Biochemist: A valine in one strand of our target, the DUF4829 domain-containing protein from Acetoanaerobium, pairs its backbone with two residues of a nanobody's CDR3 loop.

The target is: MENSEALKVLHHLEDLLKQEDNKAIYDLMTHDFKSRVGMDHYLRLEKYRLNLSLPLCLVHIYEASDEKMMLRVKQESKSDHESFANILFVKEEEMWKLSGVLT

The starting nanobody is: EVQLVESGGGLVQPGGSLTLSCAASGSRIDFLTVAWYRQAPGKKRELVAGIFFGDTIIYMDSVKGRFTISRDNAKNSVYLQMNSLRAEDTAVYYCAAVGLDDIGLRIEFKYWGQGTLVTVSS

Here is the predicted structure of the unmutated complex.
Amino acid sequence: MENSEALKVLHHLEDLLKQEDNKAIYDLMTHDFKSRVGMDHYLRLEKYRLNLSLPLCLVHIYEASDEKMMLRVKQESKSDHESFANILFVKEEEMWKLSGVLT
Amino acid sequence: EVQLVESGGGLVQPGGSLTLSCAASGSRIDFLTVAWYRQAPGKKRELVAGIFFGDTIIYMDSVKGRFTISRDNAKNSVYLQMNSLRAEDTAVYYCAAVGLDDIGLRIEFKYWGQGTLVTVSS
């Protein structure tokens, strides 16, 4: 996908993470995720935390299709080694939704 | 306990093809997120391709159009079809998996195979 679209999606997620607005992050999740996980479970359980260390810098876009992409980002690291994460997005009804994080 | 066994590696000339297999036991393959990683000598292990969250297929850019990941539930296996092989594809290829019930939003692979060596050399 185009770099400018991917950056807009990434910056939106980053802004929500900075604000610690977990309700808004939940609304960014896919329909499938929300059908399996209610807001109350999402807010309370550690396994639903993204655990991304801000700031995030886009490194690569792994495009699976026009409707699926994985963004490789560099994240803040407490060690002298670089830390990376891969953030999976899927498009639903013309909106990019968060599907998961691979580290 | 889930176990993964890779097979199908070998020596092949540039432009050639190989099919890697990852046979799972201890769980149904359709209950797992499964990925192929590779590690070349002196390099960090890298994601090659994966079937994430049951149905989302992702490829690294350098293999896109050349490699195909697929799942066969009847054989409880995941495959990596590798075509148009290049010298830079030389690596040990690893199958990795994690149960869908063990994934919240973070994919942290729990199960790893032993690896299968692919050598692309003229």

Numbering runs sequentially along each chain, without an antibody scheme. What is our evidence?

Structural biologist: Every structure and effect on binding is a model's presumably reasonable guess, not a measurement.

Biochemist: Take the binder substitutions phenylalanine 52 to methionine, isoleucine 58 to valine and tyrosine 59 to leucine, in CDR2. On the target, Phe52 contacts Met70 and Leu102, Ile58 contacts Ala64, Met70 and Leu88, and Tyr59 grazes Tyr62. Is this a worse binder?

Structural biologist: No, predicted binding is about the same. Met52 keeps only target Leu102, Val58 only Met70, and Leu59 has no steady partner. New contacts elsewhere may compensate. The start remains the running best.

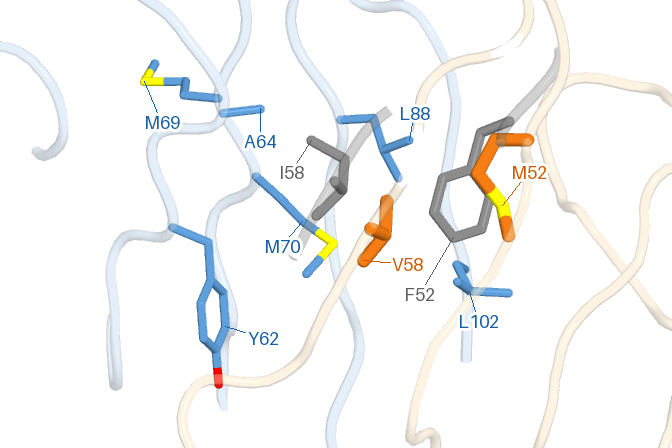
Isoleucine 58 to valine and phenylalanine 52 to methionine, old side chains gray and new orange, with target Met70, Leu88 and Leu102 in blue. Each close-up shows one of several predicted models, with close polar atoms joined by dashes; the text counts only contacts that most of the models share.

Biochemist: In CDR3, Leu105 nestles among target Met29, Phe33, Tyr48 and Leu50, its backbone hydrogen-bonded to Val101. Would leucine 105 to methionine destabilise the complex?

Structural biologist: No, predicted stability stays the same. Methionine keeps those contacts and adds target Leu98, apparently a comparable hydrophobic filling.

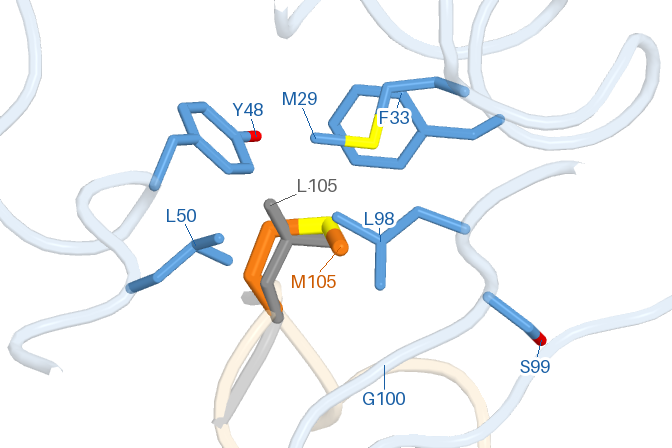
Leucine 105 to methionine, amid target Met29, Phe33 and Leu98.

Biochemist: Consider isoleucine 58 to aspartate, glycine 104 to glutamine and arginine 106 to asparagine. Ile58 lies on the target's Met70 patch, Gly104 brushes its Tyr48, and Arg106 hydrogen-bonds to its Glu46 and Arg49 backbones while contacting Leu50 and Asn51. Would this mutant improve our hit?

Structural biologist: No, it's a predicted setback, with no reliable placement of the binder. A charge on the hydrophobic patch could be responsible, but the substitutions aren't separated.

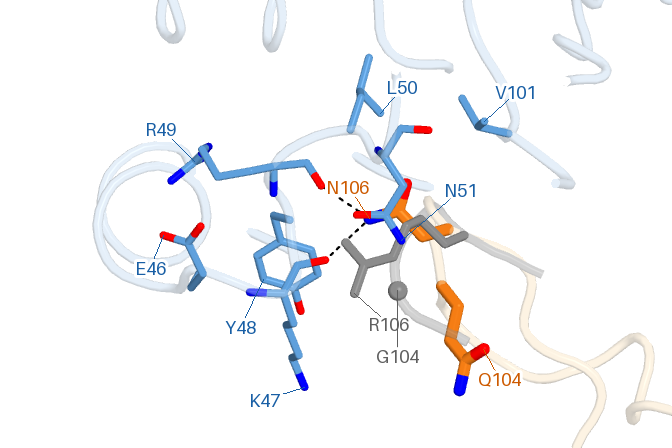
Arginine 106 to asparagine and glycine 104 to glutamine, beside target Glu46 through Asn51.

Biochemist: Thr56 in CDR2 rests against target Lys68 and Leu88. Does threonine 56 to asparagine disrupt association?

Structural biologist: No, modelled association is essentially unaffected. Asparagine hydrogen-bonds to Lys68 but leaves Leu88, plausibly an even trade.

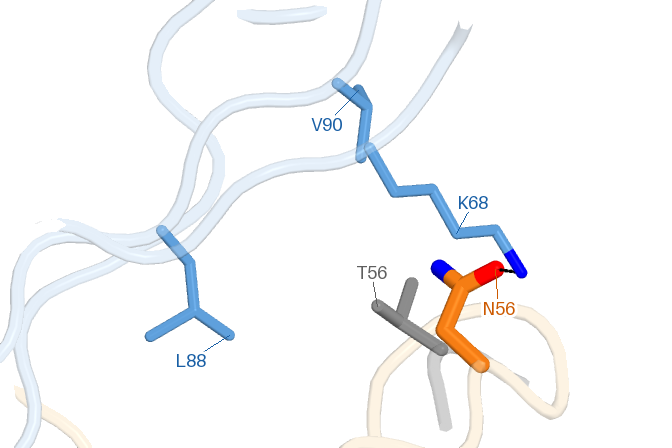
Threonine 56 to asparagine, near target Lys68, Leu88 and Val90.

Biochemist: Would isoleucine 58 to valine alone, trimming the side chain on target Ala64, Met70 and Leu88, be a step backward?

Structural biologist: No, the prediction is more like standing still. Valine contacts target Tyr62 and Met70, so a smaller hydrophobic residue seems adequate.

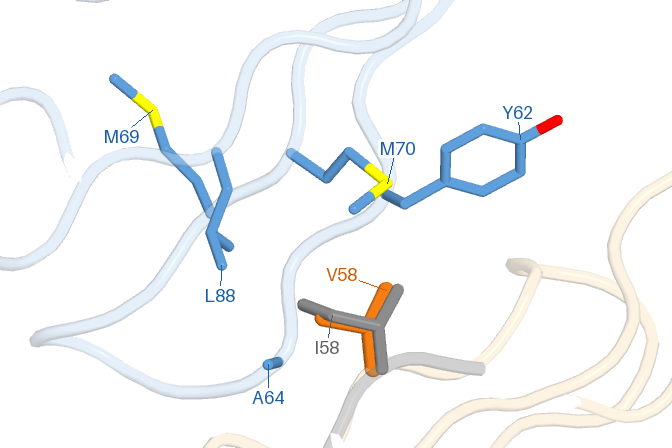
Isoleucine 58 to valine, near target Tyr62, Met70 and Leu88.

Biochemist: Back in the target pocket of Met29, Phe33, Tyr48 and Leu50, does leucine 105 to isoleucine make a worse binder?

Structural biologist: No, it's predicted to bind better, and becomes the running best. Isoleucine keeps those contacts and the Val101 bond, and adds target Gly100. Branching nearer the backbone may fit more snugly and favor the extended shape that strand pairing needs.

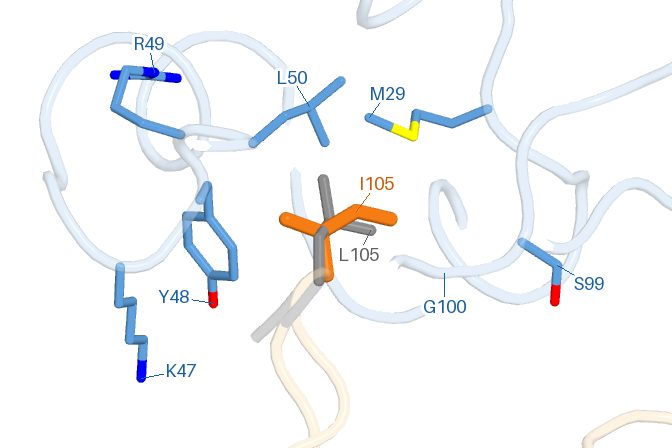
Leucine 105 to isoleucine, amid target Met29, Tyr48, Leu50 and Gly100.

Biochemist: Phe109 in CDR3 leans on target Leu102. Would you expect phenylalanine 109 to leucine to destabilise the complex?

Structural biologist: Yes, the modelled complex is destabilised. Leucine still reaches Leu102, so the contacts don't explain the loss.

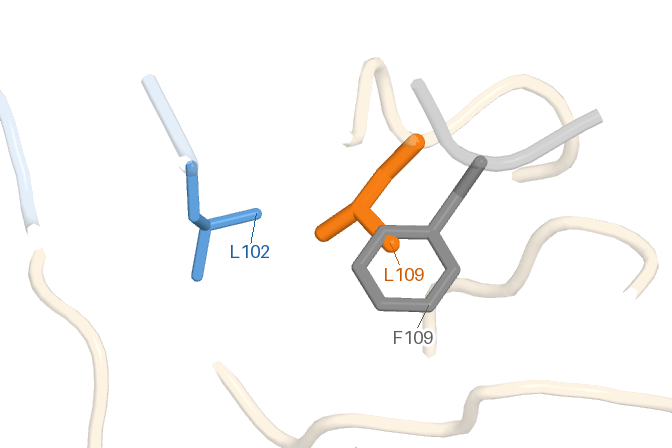
Phenylalanine 109 to leucine, beside target Leu102.

Biochemist: Now glycine 54 to leucine, glycine 104 to histidine and arginine 106 to lysine. Gly54 has no steady partner, Gly104 skims target Phe33, Arg36 and Tyr48, and Arg106 now bonds to the target's Arg49 backbone and contacts Asn51. Would swapping to this mutant help?

Structural biologist: No, it's a large predicted setback, and no binding arrangement is convincing. Replacing glycines might crowd or strain the loops, though no single substitution can be blamed.

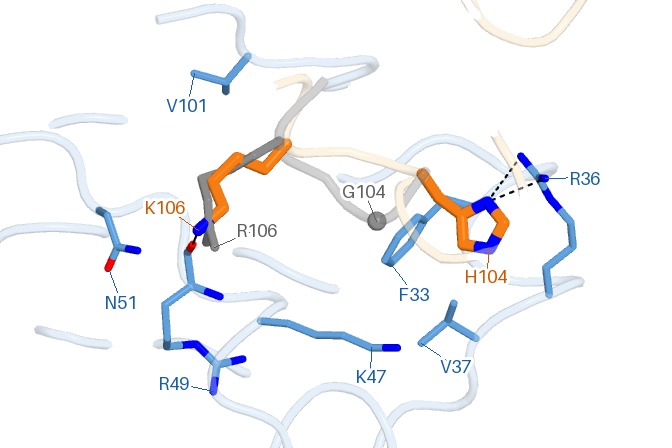
Arginine 106 to lysine and glycine 104 to histidine, near target Phe33, Arg36 and Asn51.

Biochemist: Ile57 in CDR2 only grazes target Glu63. Does isoleucine 57 to arginine disrupt association?

Structural biologist: No, computed association hardly changes. Arginine also just grazes Glu63, forming no salt bridge, so its charge probably goes unused.

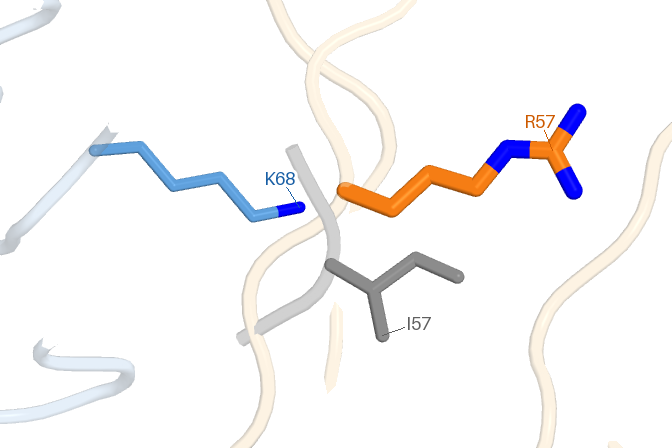
Isoleucine 57 to arginine, near target Lys68.

Biochemist: What about glycine 54 to tyrosine, isoleucine 105 to tryptophan and arginine 106 to threonine? Gly54 lacks a steady contact, Ile105 fills the pocket, and Arg106 meets target Arg49 and Asn51. A step backward?

Structural biologist: Yes, predicted binding worsens greatly, and the binder can't be placed with confidence. Tryptophan may overfill the pocket, but the other substitutions could contribute.

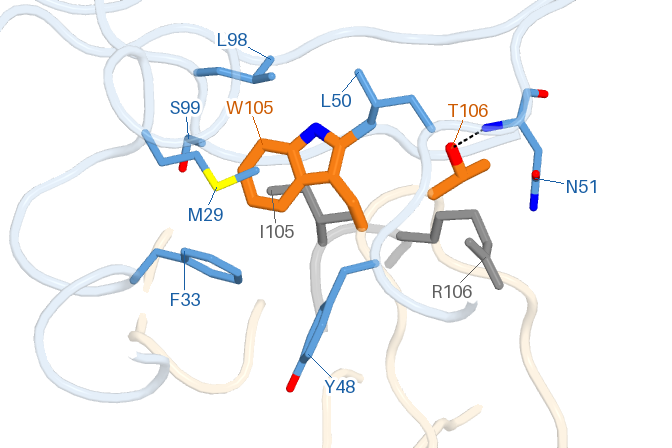
Isoleucine 105 to tryptophan and arginine 106 to threonine, near target Phe33, Tyr48 and Asn51.

Biochemist: Arginine 106 to phenylalanine replaces the residue bonded to the target's Arg49 backbone. Is that worse than the running best?

Structural biologist: Yes, it's expected to bind worse. The ring contacts target Leu50, Leu52, Val101 and Thr103, but the hydrogen bond is gone. That target loop seems to prefer a polar partner to extra packing.

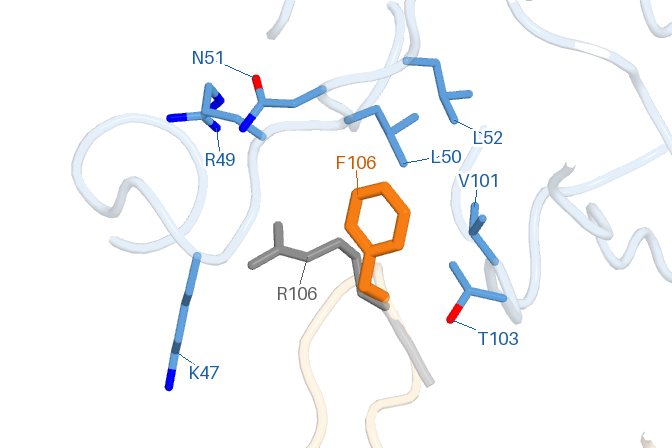
Arginine 106 to phenylalanine, near target Arg49, Leu50, Leu52 and Thr103.

Biochemist: Take phenylalanine 53 to serine, aspartate 55 to glutamate and isoleucine 107 to phenylalanine. Phe53 brushes target Ser99, Asp55 has no steady partner, and Ile107 pairs with target Val101 and contacts Leu102. Would these destabilise the complex?

Structural biologist: Yes, lower stability is predicted. Contacts at 53 and 55 are unchanged, while Phe107 keeps both partners and adds target Gly100. Nothing there explains the loss, though the ring might fit awkwardly.

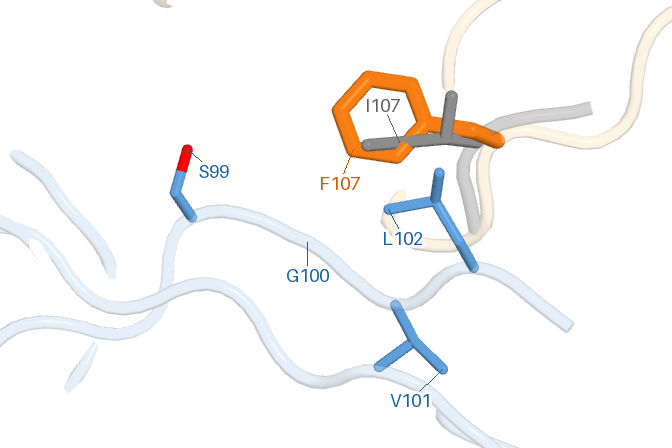
Isoleucine 107 to phenylalanine, beside target Gly100, Val101 and Leu102.

Biochemist: Binder Ile105 touches target Met29, Phe33, Tyr48, Leu50 and Gly100. Would isoleucine 105 to glutamate improve our hit?

Structural biologist: No, the prediction is a severe setback, without a trustworthy bound structure. Burying a carboxylate in that oily pocket probably costs too much lost hydration.

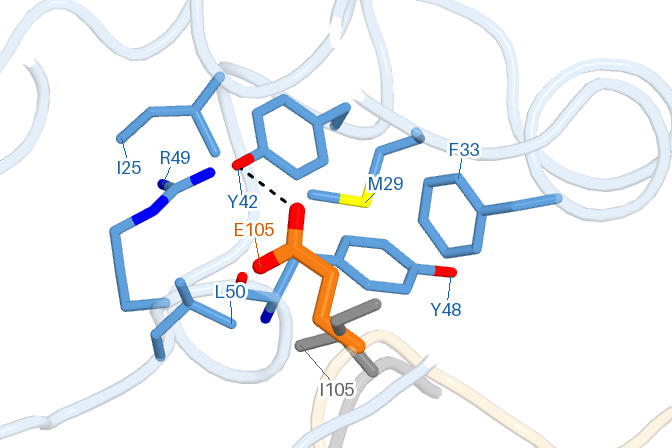
Isoleucine 105 to glutamate, near target Met29, Phe33, Tyr48 and Leu50.

Biochemist: Binder Phe53 makes only glancing contact with target Ser99. Does phenylalanine 53 to asparagine disrupt association?

Structural biologist: No, predicted association is promoted, and this becomes the running best, retaining Ile105. Asn53 hydrogen-bonds to the Ser99 backbone. Binder Asp55 gains a salt bridge to target Lys68 and Arg106 a bond to target Glu46, while Ile105 loses target Phe33. An amide probably suits exposed backbone better than an underused ring.

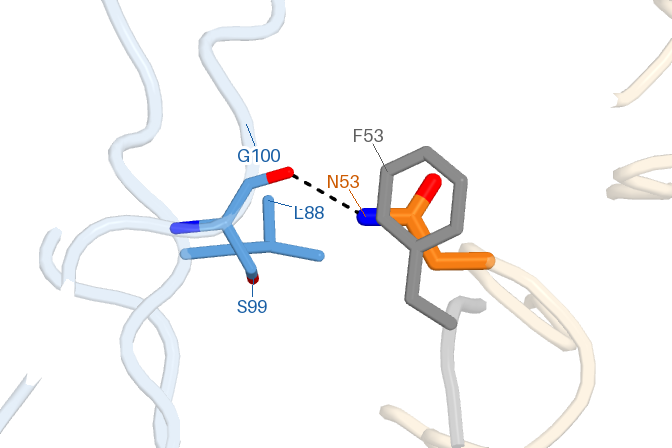
Phenylalanine 53 to asparagine, near target Leu88, Ser99 and Gly100.

Biochemist: Phe31 in CDR1 has no lasting target contact. Would phenylalanine 31 to leucine be a step backward?

Structural biologist: No, predicted binding stands still. Leucine finds no partner either, presumably because this position lies outside the interface.

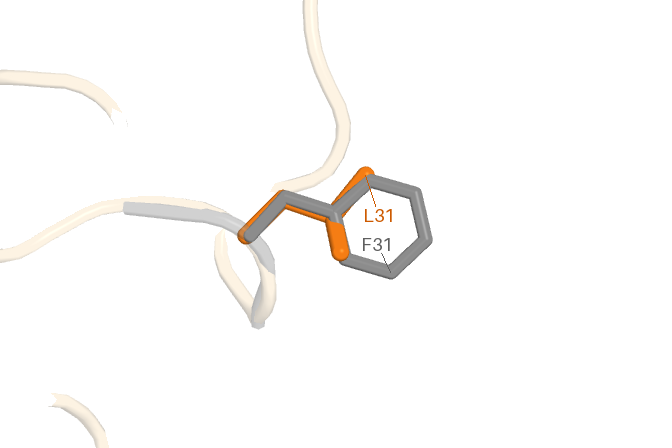
Phenylalanine 31 to leucine, with no target residue close enough to draw.

Biochemist: Consider isoleucine 57 to leucine, isoleucine 103 to glycine and arginine 106 to asparagine. Ile57 grazes target Ala64 and Ile103 target Arg36. Arg106 bonds to the target's Glu46 and Arg49 backbones, forms a salt bridge with Glu46, and contacts Leu50 and Asn51. Is this a worse binder?

Structural biologist: No, it's predicted to bind better, and all three enter the running best. Leu57's backbone bonds to target Lys68, and Gly103 skims target Phe33, Arg36, Val37 and Tyr48. Asn106 keeps the packing and bonds to the target's Lys47, Arg49 and Asn51 backbones, although the salt bridges from binder positions 55 and 106 disappear. The short amide may match that loop well, but it also appears in the unfavorable Asp58 mutant and can't take sole credit.

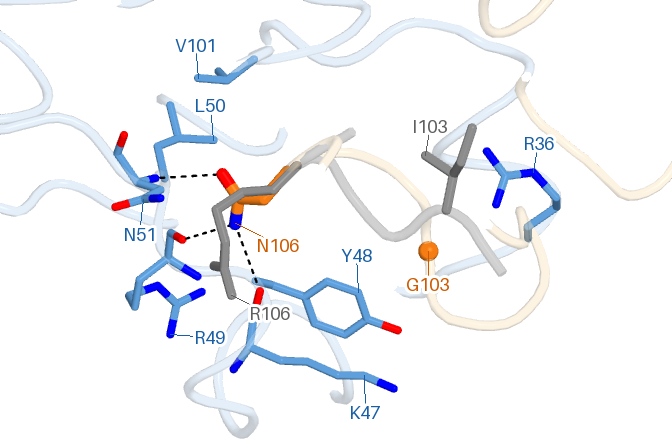
Arginine 106 to asparagine and isoleucine 103 to glycine, near target Arg36, Lys47, Arg49 and Asn51.

Biochemist: The backbone of Leu100 in CDR3 hydrogen-bonds to target Arg36. Would leucine 100 to proline destabilise the complex?

Structural biologist: No, computed stability stays about the same, so leucine remains. Proline merely brushes Arg36; perhaps the bond matters little, or a stiffer loop offsets its loss.

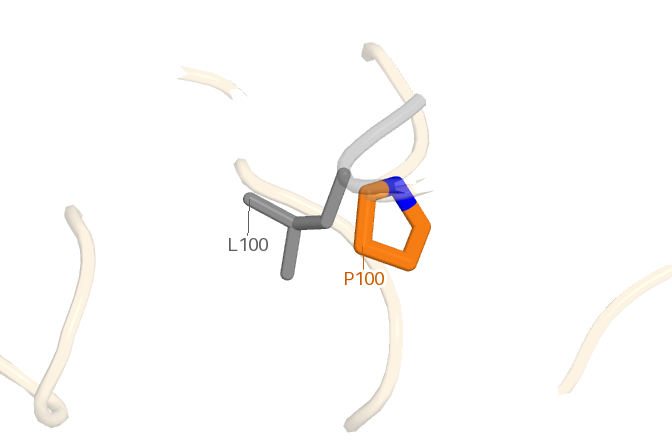
Leucine 100 to proline, with no target residue near enough to show.

Biochemist: Which design comes out best overall?

Structural biologist: The one combining phenylalanine 53 to asparagine, isoleucine 57 to leucine, isoleucine 103 to glycine, leucine 105 to isoleucine and arginine 106 to asparagine. It is predicted to bind far better than the start, with a confidently modelled interface.

Its sequence is: EVQLVESGGGLVQPGGSLTLSCAASGSRIDFLTVAWYRQAPGKKRELVAGIFNGDTLIYMDSVKGRFTISRDNAKNSVYLQMNSLRAEDTAVYYCAAVGLDDGGINIEFKYWGQGTLVTVSS

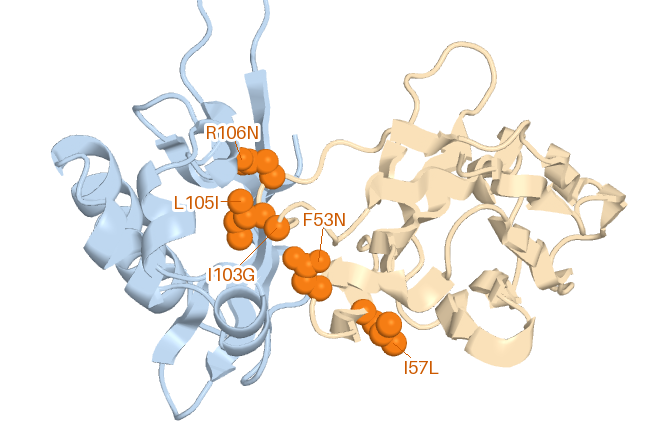
The whole final complex, target pale blue and binder pale orange, with side chains that differ from the start as orange spheres.

Biochemist: So what does this target want from a binder?

Structural biologist: The predictions favor a CDR3 that pairs with target Val101 through the backbones of positions 105 and 107. Position 105 needs a medium-sized hydrophobic side chain, isoleucine ahead of leucine or methionine. Position 106 favors a hydrogen-bond donor for the target loop around Arg49, asparagine in the best design, alongside Leu57 and Gly103. Binder Ile107 and Phe109 cover target Leu102.

In CDR2, they favor hydrophobic residues at 52 and 58 against target Met70 and Leu88, and asparagine at 53 for the target's Ser99 backbone. They disfavor glutamate at 105, phenylalanine at 106 and leucine at 109. Aspartate at 58, tryptophan at 105, phenylalanine at 107 and larger replacements for Gly54 and Gly104 are also suspect, though only from combined substitutions.